# Redesigning an antibody against S-adenosylmethionine decarboxylase

The surface this antibody covers is a patchwork of helix, loop and strand. An acidic stretch runs beside exposed leucines, with tyrosines nearby and a lysine and histidine on a neighbouring strand. It belongs to S-adenosylmethionine decarboxylase proenzyme from Chloroflexota.

Target sequence: MTVQVNTLKLGEHFICDLSDCDRELLLDAERASELFTRAVDESGLTIVNKGFYKFNPHGFTCFLLLAESHASLHAWPEYGYCAIDLFTCNLSLDISPLVGRLQELFGAKHCSVYHLDRAAEVREPVLI

Starting antibody Fv: VH: QVQLLQGGAGLLKPSETLSLTCAVYGGSVSEYSWSWIRQPPGKGLEWIGEINPIGFPFYNPSLESRISISVDTSKNQVFLRVRFVTAADTAVYFCSGVGYDLSTGDAFDIWGQGTMVTVSS VL: DIVMTQSPLSLPVTPGEPASISCRSSQSLQTASGKNRLVWYLQKPGQAPHLLIYLASKRFSGVPGRFSGSGSGTDFTLKISRVEVEDVGVYYCMQVLSNPDTFGQGTKLEIK

Modelled complex:
């Protein structure tokens, strides 16, 4: 008889939509990317690498590789909109204040957040 | 140039559902944020809610349980529904389009003509 | 909700004279980037409102140069350098920083 064991929580994921952001900030892709990077760093997450890509005529993607997972930002200045992923495997650190900080920094009138537990369905290996 | 034409029922009984439309001409409903604002007779303006170009609605918390705002891209129209109306919902209702031109830095602002809605007592 | 308070609520003016309308918010309307999320509208009799000023100080396209906006944080002012007869109506400030958007009570400008 094989026993399936309990699911484990291995990470937290915040999926954030920032609406009605400061459009002039989003057009300044390098500055906006740097504000995002600094906010993630100040939240106690350790950044090990950064990717940045600026689209033509506008918009950008910033991706931060963290010691504990990742953080990413996709900006649409034409809509005043940011799509943000914040994922951490460091469950001892509460990063929920980072969401509010990002809303403030980008001047977003609205912030919609989904909070997900990751690997909640992970099962122990079934041995022979 | 963008123009807005409002439609919908103007006289309601208590507990009925208010349904208003805002037809968009000379532009795409998907390019702008759309707001509904109301003005009771002889009084100031109240923001009801908005819907952004992506289709996300945002509502005044005081009305949130009773309202919905939606867009039909095939008809190029914006909709407002207000459920369970009372005499307090009697007002002129305006739709408004808001945008930002990235190439010029200019704001975009256009209003419908307003629809008088009367809820009997 | 952010409360917007206008003064005066009634403003009789003589054509050719200046006018000034104050708008005060219950909390700062300034974003981290320094933008002030305040707009000014004029509603002429029997019409929908129309935009005059956005971001506290930027004049909307087609608005006469006699209109100017100033202020930051919690204190804002709309000025008309020389009032004309066509300027009669109700002036509203509105904050667009946080949900819900909120208006001031309105200032009725009328010719005396």
């Amino acid at each position: 008889m094989t026993v399936q064991v309990n699911t484990l929580k291995l990470g937290e994921h915040f999926i954030c939509d920032l609406s009605d952001c400061d459009r002039e900030l989003l057009l300044d892709a390098e500055r906006a990317s740097e504000l995002f990077t600094r906010a993630v760093d100040e939240s106690g997450l350790t950044i090990v690498n950064k990717g940045f890509y600026k689209f033509n005529p506008h918009g950008f993607t910033c991706f931060l590789l963290l010691a504990e997972s990742h953080a990413s930002l996709h900006a649409w200045p034409e809509y005043g909109y940011c799509a943000i992923d914040l994922f951490t495997c460091n469950l001892s650190l509460d990063i929920s204040p980072l969401v509010g900080r990002l809303q403030e920094l980008f001047g977003a009138k609205h912030c919609s957040v989904y909070h997900l537990d990751r690997a909640a369905e992970v099962r122990e290996p079934v041995l022979i | 140039q963008v123009q807005l034409l409002q439609g919908g029922a103007g006289l309601l009984k208590p507990s009925e559902t208010l349904s208003l439309t805002c037809a968009v001409y000379g532009g795409s409903v998907s390019e702008y944020s759309w707001s509904w604002i109301r003005q009771p007779p002889g009084k100031g303006l109240e923001w009801i809610g908005e819907i952004n170009p992506i289709g996300f609605p945002f509502y005044n918390p005081s009305l949130e349980s009773r309202i919905s705002i939606s867009v039909d891209t095939s008809k190029n129209q914006v909709f407002l529904r207000v459920r369970f109306v009372t005499a307090a919902d009697t007002a002129v209702y305006f739709c408004s389009g808001v945008g930002y031109d990235l190439s010029t830095g200019d704001a975009f602002d256009i209003w419908g003509q307003g629809t008088m809605v009367t809820v009997s007592s | 909700d952010i409360v917007m308070t206008q003064s005066p609520l009634s403003l009789p003016v003589t054509p050719g004279e200046p006018a000034s309308i104050s708008c005060r918010s219950s909390q700062s309307l300034q974003t981290a980037s320094g933008k002030n999320r305040l707009v000014w509208y004029l509603q002429k009799p029997g019409q929908a409102p129309h935009l005059l000023i956005y971001l506290a100080s930027k004049r909307f396209s087609g608005v006469p140069g006699r209109f100017s906006g100033s202020g930051s944080g919690t204190d804002f002012t709309l000025k008309i350098s020389r009032v004309e007869v066509e300027d009669v109506g109700v002036y509203y400030c509105m904050q667009v920083l946080s949900n819900p958007d909120t208006f001031g009570q309105g200032t009725k400008l009328e010719i005396k």

Binder residues carry HC (heavy chain) or LC (light chain), and residues with neither label belong to the target. Numbering runs sequentially along each chain. Every structure and binding outcome here is computed rather than measured. Each mutant is built from and compared with the baseline, the best design so far.

## HC S30E + HC E50K + LC R37Y

HC Ser30 has no steady contact. HC Glu50 sits near Asp20, forms a salt bridge with Lys109 and hydrogen-bonds to His110, while LC Arg37 bonds to the backbone of Asp20 and Gly107.

This mutant's predicted affinity sinks far below the baseline's. No reliable pose emerges. Reversing a charge beside Lys109 and removing the arginine's backbone bonds could both contribute.

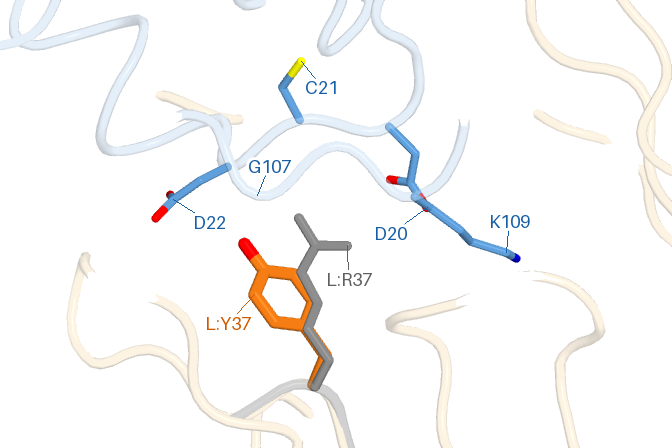
LC R37Y laid onto the earlier pose near Asp20 and Gly107, with the old side chain gray, the new one orange and target residues blue. In every panel, a dashed line is a polar contact in that particular model; the text follows the consensus of the predictions, so the two can differ.

## LC K35R + LC V96D + LC S98T

LC Lys35 forms salt bridges with Asp22 and Glu24, while LC Val96 and LC Ser98 only graze Lys109.

Introduce these changes and you get a predicted improvement in binding, so all three join the baseline. LC Arg35 keeps the salt bridges and also lies against those acidic residues, possibly because its broad guanidinium group spans them better. LC Asp96 and LC Thr98 stay peripheral, though no change is tested alone.

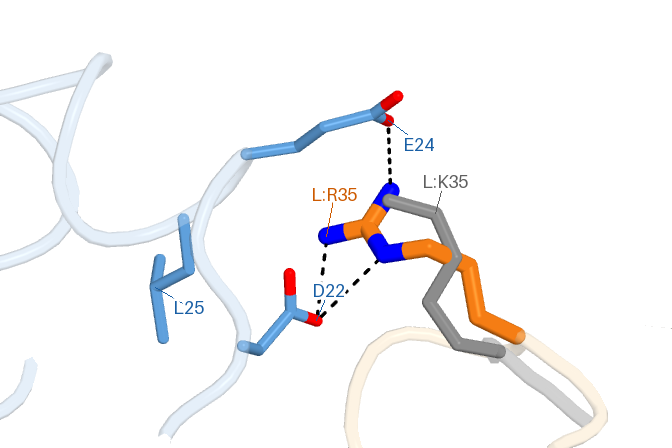
LC K35R beside Asp22, Glu24 and Leu25.

## HC I54M + LC K58R + LC L97F

HC Ile54 rests against Tyr79 and Tyr81, LC Lys58 pairs with Glu24, and LC Leu97 brushes Lys109.

By the model's reckoning, this mutant is a stronger binder, and it becomes the baseline. HC Met54 lies against Tyr81, LC Arg58 keeps the salt bridge, and LC Phe97 remains marginal. LC Arg37 regains a bond to the Asp20 backbone, but the contacts offer no clear explanation for the gain.

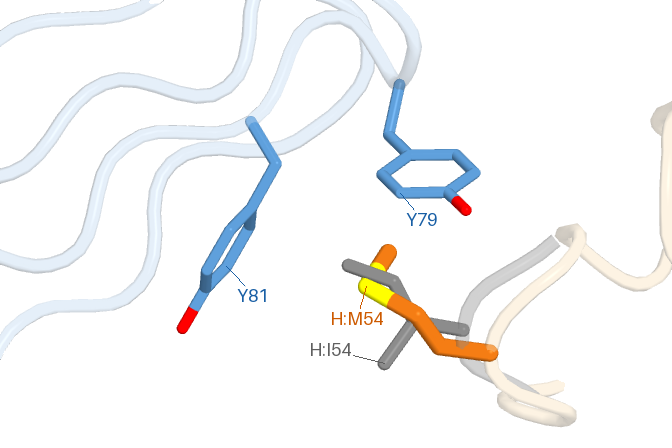
HC I54M with Tyr79 and Tyr81.

## HC N52A + HC F58A + LC D101L

HC Asn52 lightly touches Ser19, HC Phe58 covers Ser19 and His110, and LC Asp101 forms a salt bridge with Lys109.

With these changes, the complex is expected to form far less readily, and the baseline stands. The binder cannot be placed with confidence. Removing an aromatic ring and a charge partner together probably leaves the Lys109 and His110 strand poorly supported.

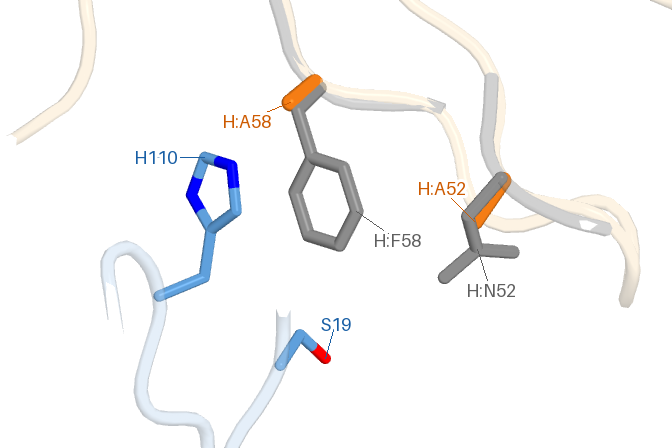
HC F58A + HC N52A overlaid on the earlier pose, with Ser19 and His110.

## HC Y100F + HC G105Y + LC S33I + LC N99E

HC Tyr100 leans on Arg23 and LC Asn99 on His110. HC Gly105 has no lasting contact, and LC Ser33 skims Asp22, Leu25, Arg31 and Leu105.

Predicted affinity increases, and all four changes carry forward. HC Phe100 and HC Tyr105 settle against Glu24 and Leu27, with the tyrosine hydrogen-bonding to Glu24. LC Ile33 meets Leu25 and Leu105, while LC Glu99 touches Lys109 and bonds to His110. Elsewhere, HC Asn52 gains a bond to Asp20, and HC Glu50 loses its links to Lys109 and His110. Burying the target's exposed leucines is a plausible source of the gain.

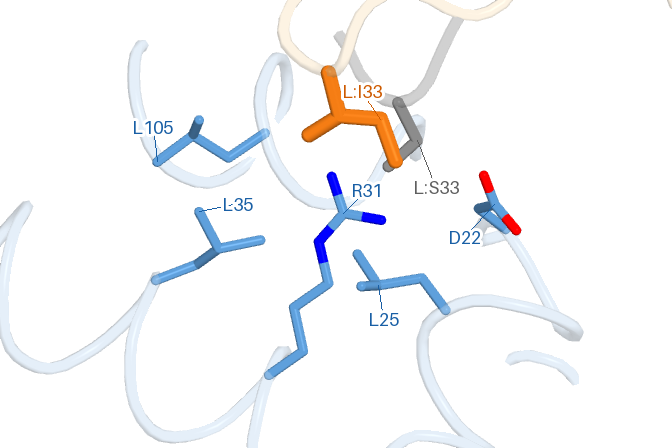
LC S33I among Asp22, Leu25, Arg31 and Leu105.

## HC F58Y + HC V98T + HC D109N

HC Phe58 sits against His110, while HC Val98 and HC Asp109 make no steady contact with the target.

These changes reduce predicted affinity and are dropped. HC Tyr58 still meets His110, and the other new residues stay off the target. HC Leu102 loses touch with Arg23, which might reflect a shift in its loop, but the cause is unclear.

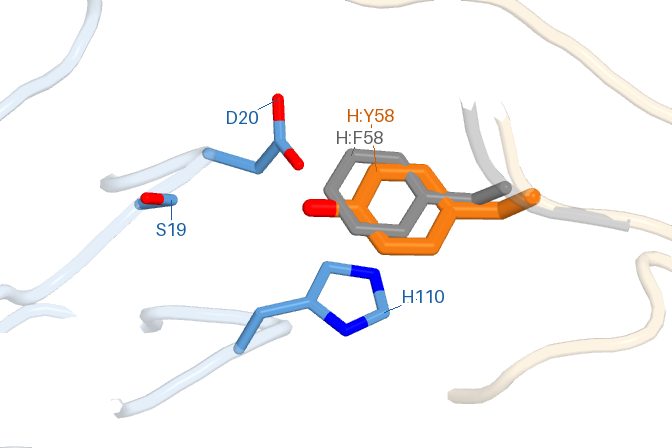
HC F58Y near Ser19, Asp20 and His110.

## HC P53V + HC L102E + LC I33A + LC E99D

HC Pro53 touches Tyr79, and HC Leu102 nestles among Arg23, Leu27, His58, Pro77 and Glu78. LC Ile33 covers Leu25 and Leu105, and LC Glu99 engages Lys109 and His110.

The mutant's computed affinity falls far below that of the baseline, which is kept. The pose shifts, HC Glu102 lands against the like-charged Glu78, and LC Ala33 no longer reaches the leucines. HC Val53 and LC Asp99 keep their partners, so charge repulsion and lost hydrophobic contact are the likelier causes.

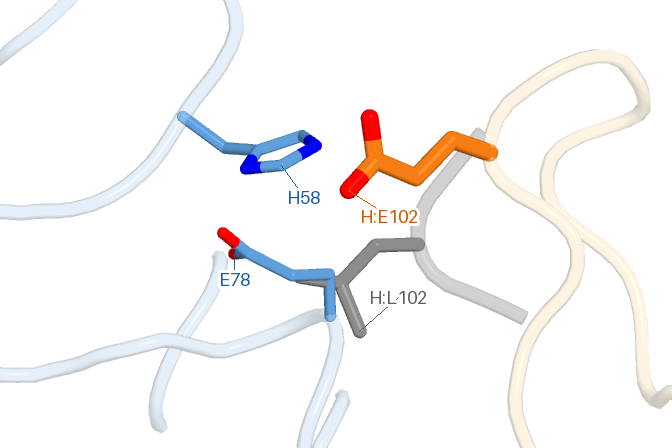
HC L102E with His58 and Glu78, the old binder laid onto the new pose.

## HC F58G + HC Y105Q + LC R35Y + LC F97L

HC Phe58 contacts His110, and HC Tyr105 covers Glu24 and Leu27. LC Arg35 bridges Asp22 and Glu24, while LC Phe97 grazes Lys109.

Make these changes and you get a steep decline in predicted binding, so none is kept. The model finds no dependable pose. Losing ring contacts at His110 and Leu27, along with a positive charge at the acidic stretch, probably weakens several areas at once.

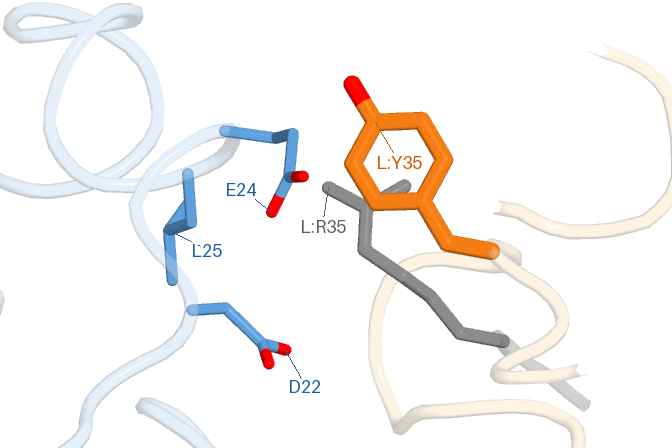
LC R35Y with Asp22, Glu24 and Leu25.

## HC F58Y + LC R35K + LC E99K

HC Phe58 and LC Glu99 both meet His110, the latter also touching Lys109, and LC Arg35 pairs with Asp22 and Glu24.

The model rates this mutant about as good a binder as the baseline, which stays. HC Tyr58 bonds to Asp20 and contacts Lys109 and His110, and LC Lys35 keeps the salt bridges. LC Lys99 lacks the His110 bond, and LC Asp101 loses its bridge to Lys109. Gains and losses may cancel.

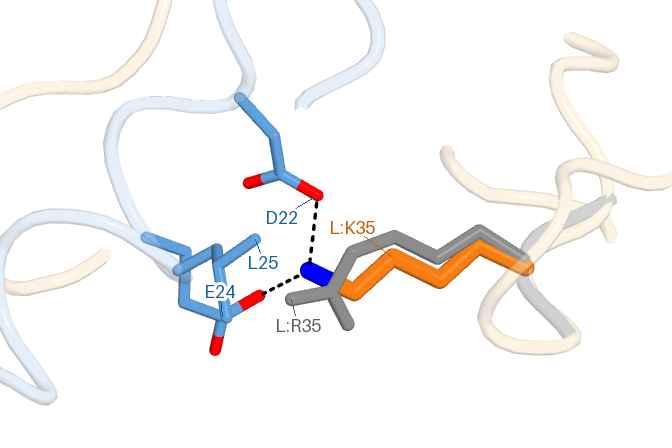
LC R35K beside Asp22, Glu24 and Leu25.

## HC P53R + LC R35S + LC D101R

HC Pro53 rests on Tyr79, LC Arg35 pairs with Asp22 and Glu24, and LC Asp101 pairs with Lys109.

If the binder takes these changes, the complex is predicted to form much less readily, so they are discarded. The pose is uncertain, but electrostatics is a likely cause: serine cannot supply salt bridges, and LC Arg101 would put a positive charge near Lys109.

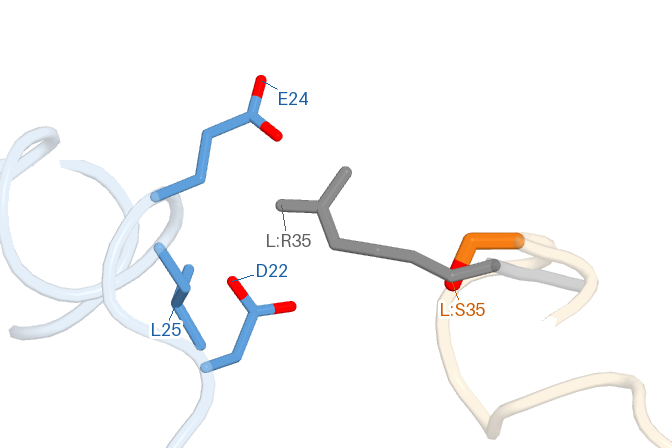
LC R35S placed on the earlier pose, with Asp22, Glu24 and Leu25.

## LC L55I + LC D96P + LC F97L

LC Leu55 just reaches Glu24. LC Asp96 makes a backbone hydrogen bond with Lys109, which LC Phe97 brushes.

Modelled affinity decreases sharply, and the baseline holds. LC Pro96 keeps the backbone bond, LC Leu97 still brushes Lys109, and LC Ile55 has no steady contact. These local differences explain little. HC Asn52, HC Phe100 and HC Leu102 each lose some packing, suggesting an indirect effect on the heavy-chain loops.

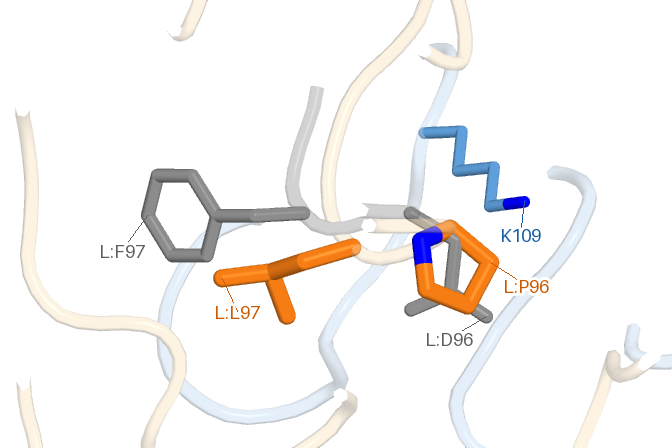
LC D96P + LC F97L near Lys109.

## HC F100L + HC Y105R + LC F97K

HC Phe100 and HC Tyr105 lie over Glu24 and Leu27, with the tyrosine bonded to Glu24. LC Phe97 hardly reaches Lys109.

These changes are roughly neutral for predicted affinity and are not carried forward. HC Leu100 contacts Arg23 and Glu24, HC Arg105 lies along Leu27, and LC Lys97 stays peripheral. Other bulky side chains can apparently stand in for the rings here.

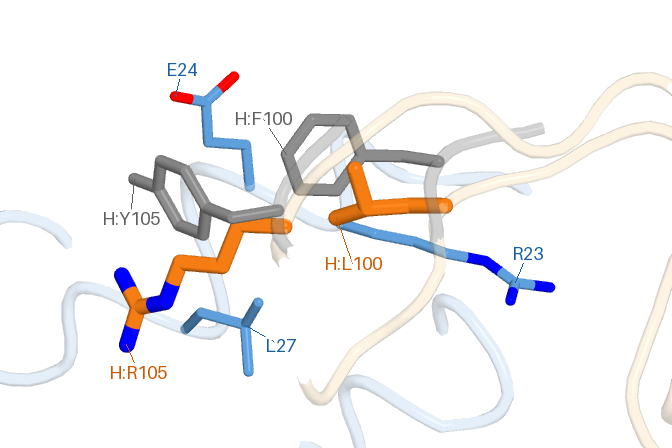
HC F100L + HC Y105R with Arg23, Glu24 and Leu27.

## HC N52M + HC F58L + HC L102S

HC Asn52 bonds to Asp20, HC Phe58 meets His110, and HC Leu102 fills the site lined by Arg23, Leu27, His58, Pro77 and Glu78.

This mutant's predicted affinity drops far below the baseline's, and it is set aside. HC Met52 touches Ser19 and Asp20 without a hydrogen bond, HC Leu58 meets Lys109 instead of His110, and HC Ser102 retains only Leu27. Serine is probably too small and polar for that site, though the other changes may share the blame.

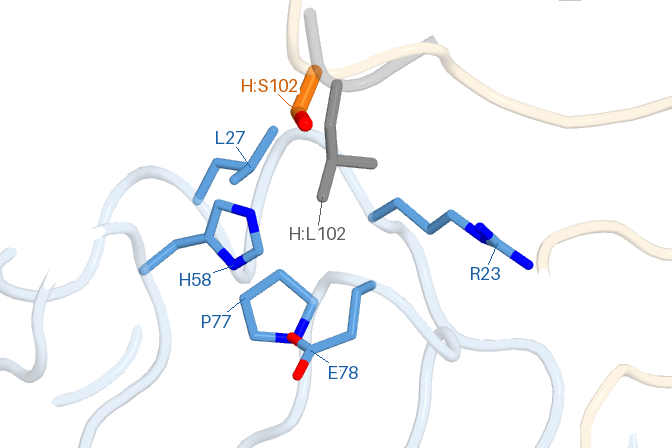
HC L102S among Arg23, Leu27, His58, Pro77 and Glu78.

## HC N52E + HC Y105L + LC R35K + LC D96R

HC Asn52 bonds to Asp20, and HC Tyr105 covers Glu24 and Leu27. LC Arg35 bridges Asp22 and Glu24, and LC Asp96 has its backbone bond with Lys109.

Introduce this set and predicted binding declines, leaving the baseline in place. HC Glu52 bonds to Ser19 instead, HC Leu105 scarcely reaches Leu27, and LC Arg96 brings a like charge near Lys109. LC Lys35 preserves the salt bridges, so the other changes are likelier causes.

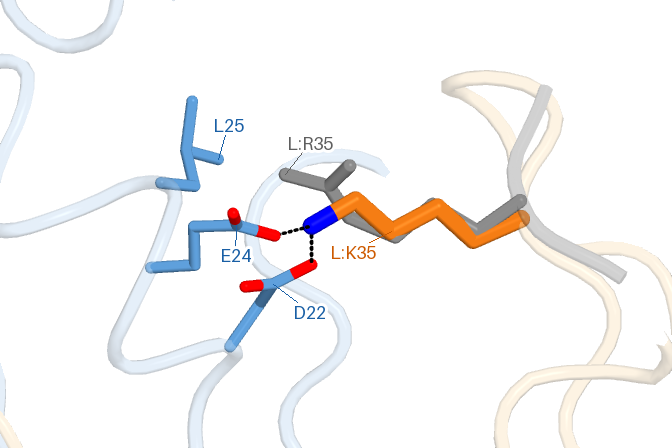
LC R35K with Asp22, Glu24 and Leu25.

## The resulting design

The best design carries HC I54M + Y100F + G105Y and LC S33I + K35R + K58R + V96D + L97F + S98T + N99E. It is predicted to bind far better than the start, with a confidently modelled interface.

Final sequence: VH: QVQLLQGGAGLLKPSETLSLTCAVYGGSVSEYSWSWIRQPPGKGLEWIGEINPMGFPFYNPSLESRISISVDTSKNQVFLRVRFVTAADTAVYFCSGVGFDLSTYDAFDIWGQGTMVTVSS VL: DIVMTQSPLSLPVTPGEPASISCRSSQSLQTAIGRNRLVWYLQKPGQAPHLLIYLASRRFSGVPGRFSGSGSGTDFTLKISRVEVEDVGVYYCMQDFTEPDTFGQGTKLEIK

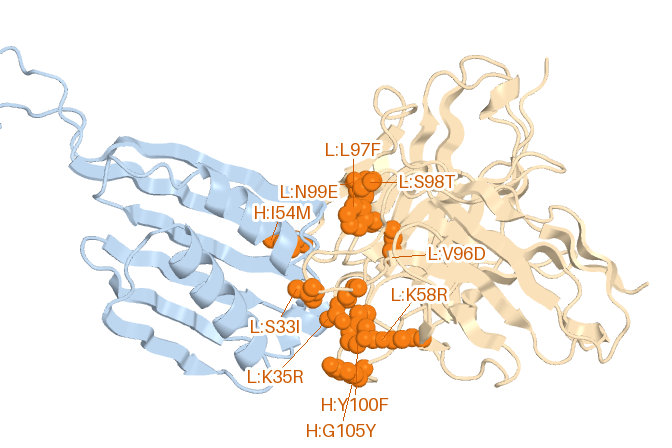
The final complex, with the target pale blue, the binder pale orange and side chains that differ from the start as orange spheres.

## What this target wants from a binder

Because the changes come in groups, preferences at single positions are inferences. The predictions favor positive charge facing Asp22 and Glu24, from arginine or lysine at LC 35 and LC 58. They also favor hydrophobic cover: HC Leu102 in the site around Leu27 and Pro77, LC Ile33 over Leu25 and Leu105, and HC Pro53 and HC Met54 by the tyrosines. Bulk suits HC 100 and HC 105, though it need not be aromatic.

Near Asp20, Lys109 and His110, they favor HC Asn52, an aromatic ring at HC 58, and aspartate at LC 96 and LC 101. LC 99 appears to tolerate either charge.

The predictions disfavor combinations that make HC 102 small or acidic, remove the ring at HC 58, neutralize LC 35, put proline at LC 96, or place positive charge at HC 50, LC 96 or LC 101.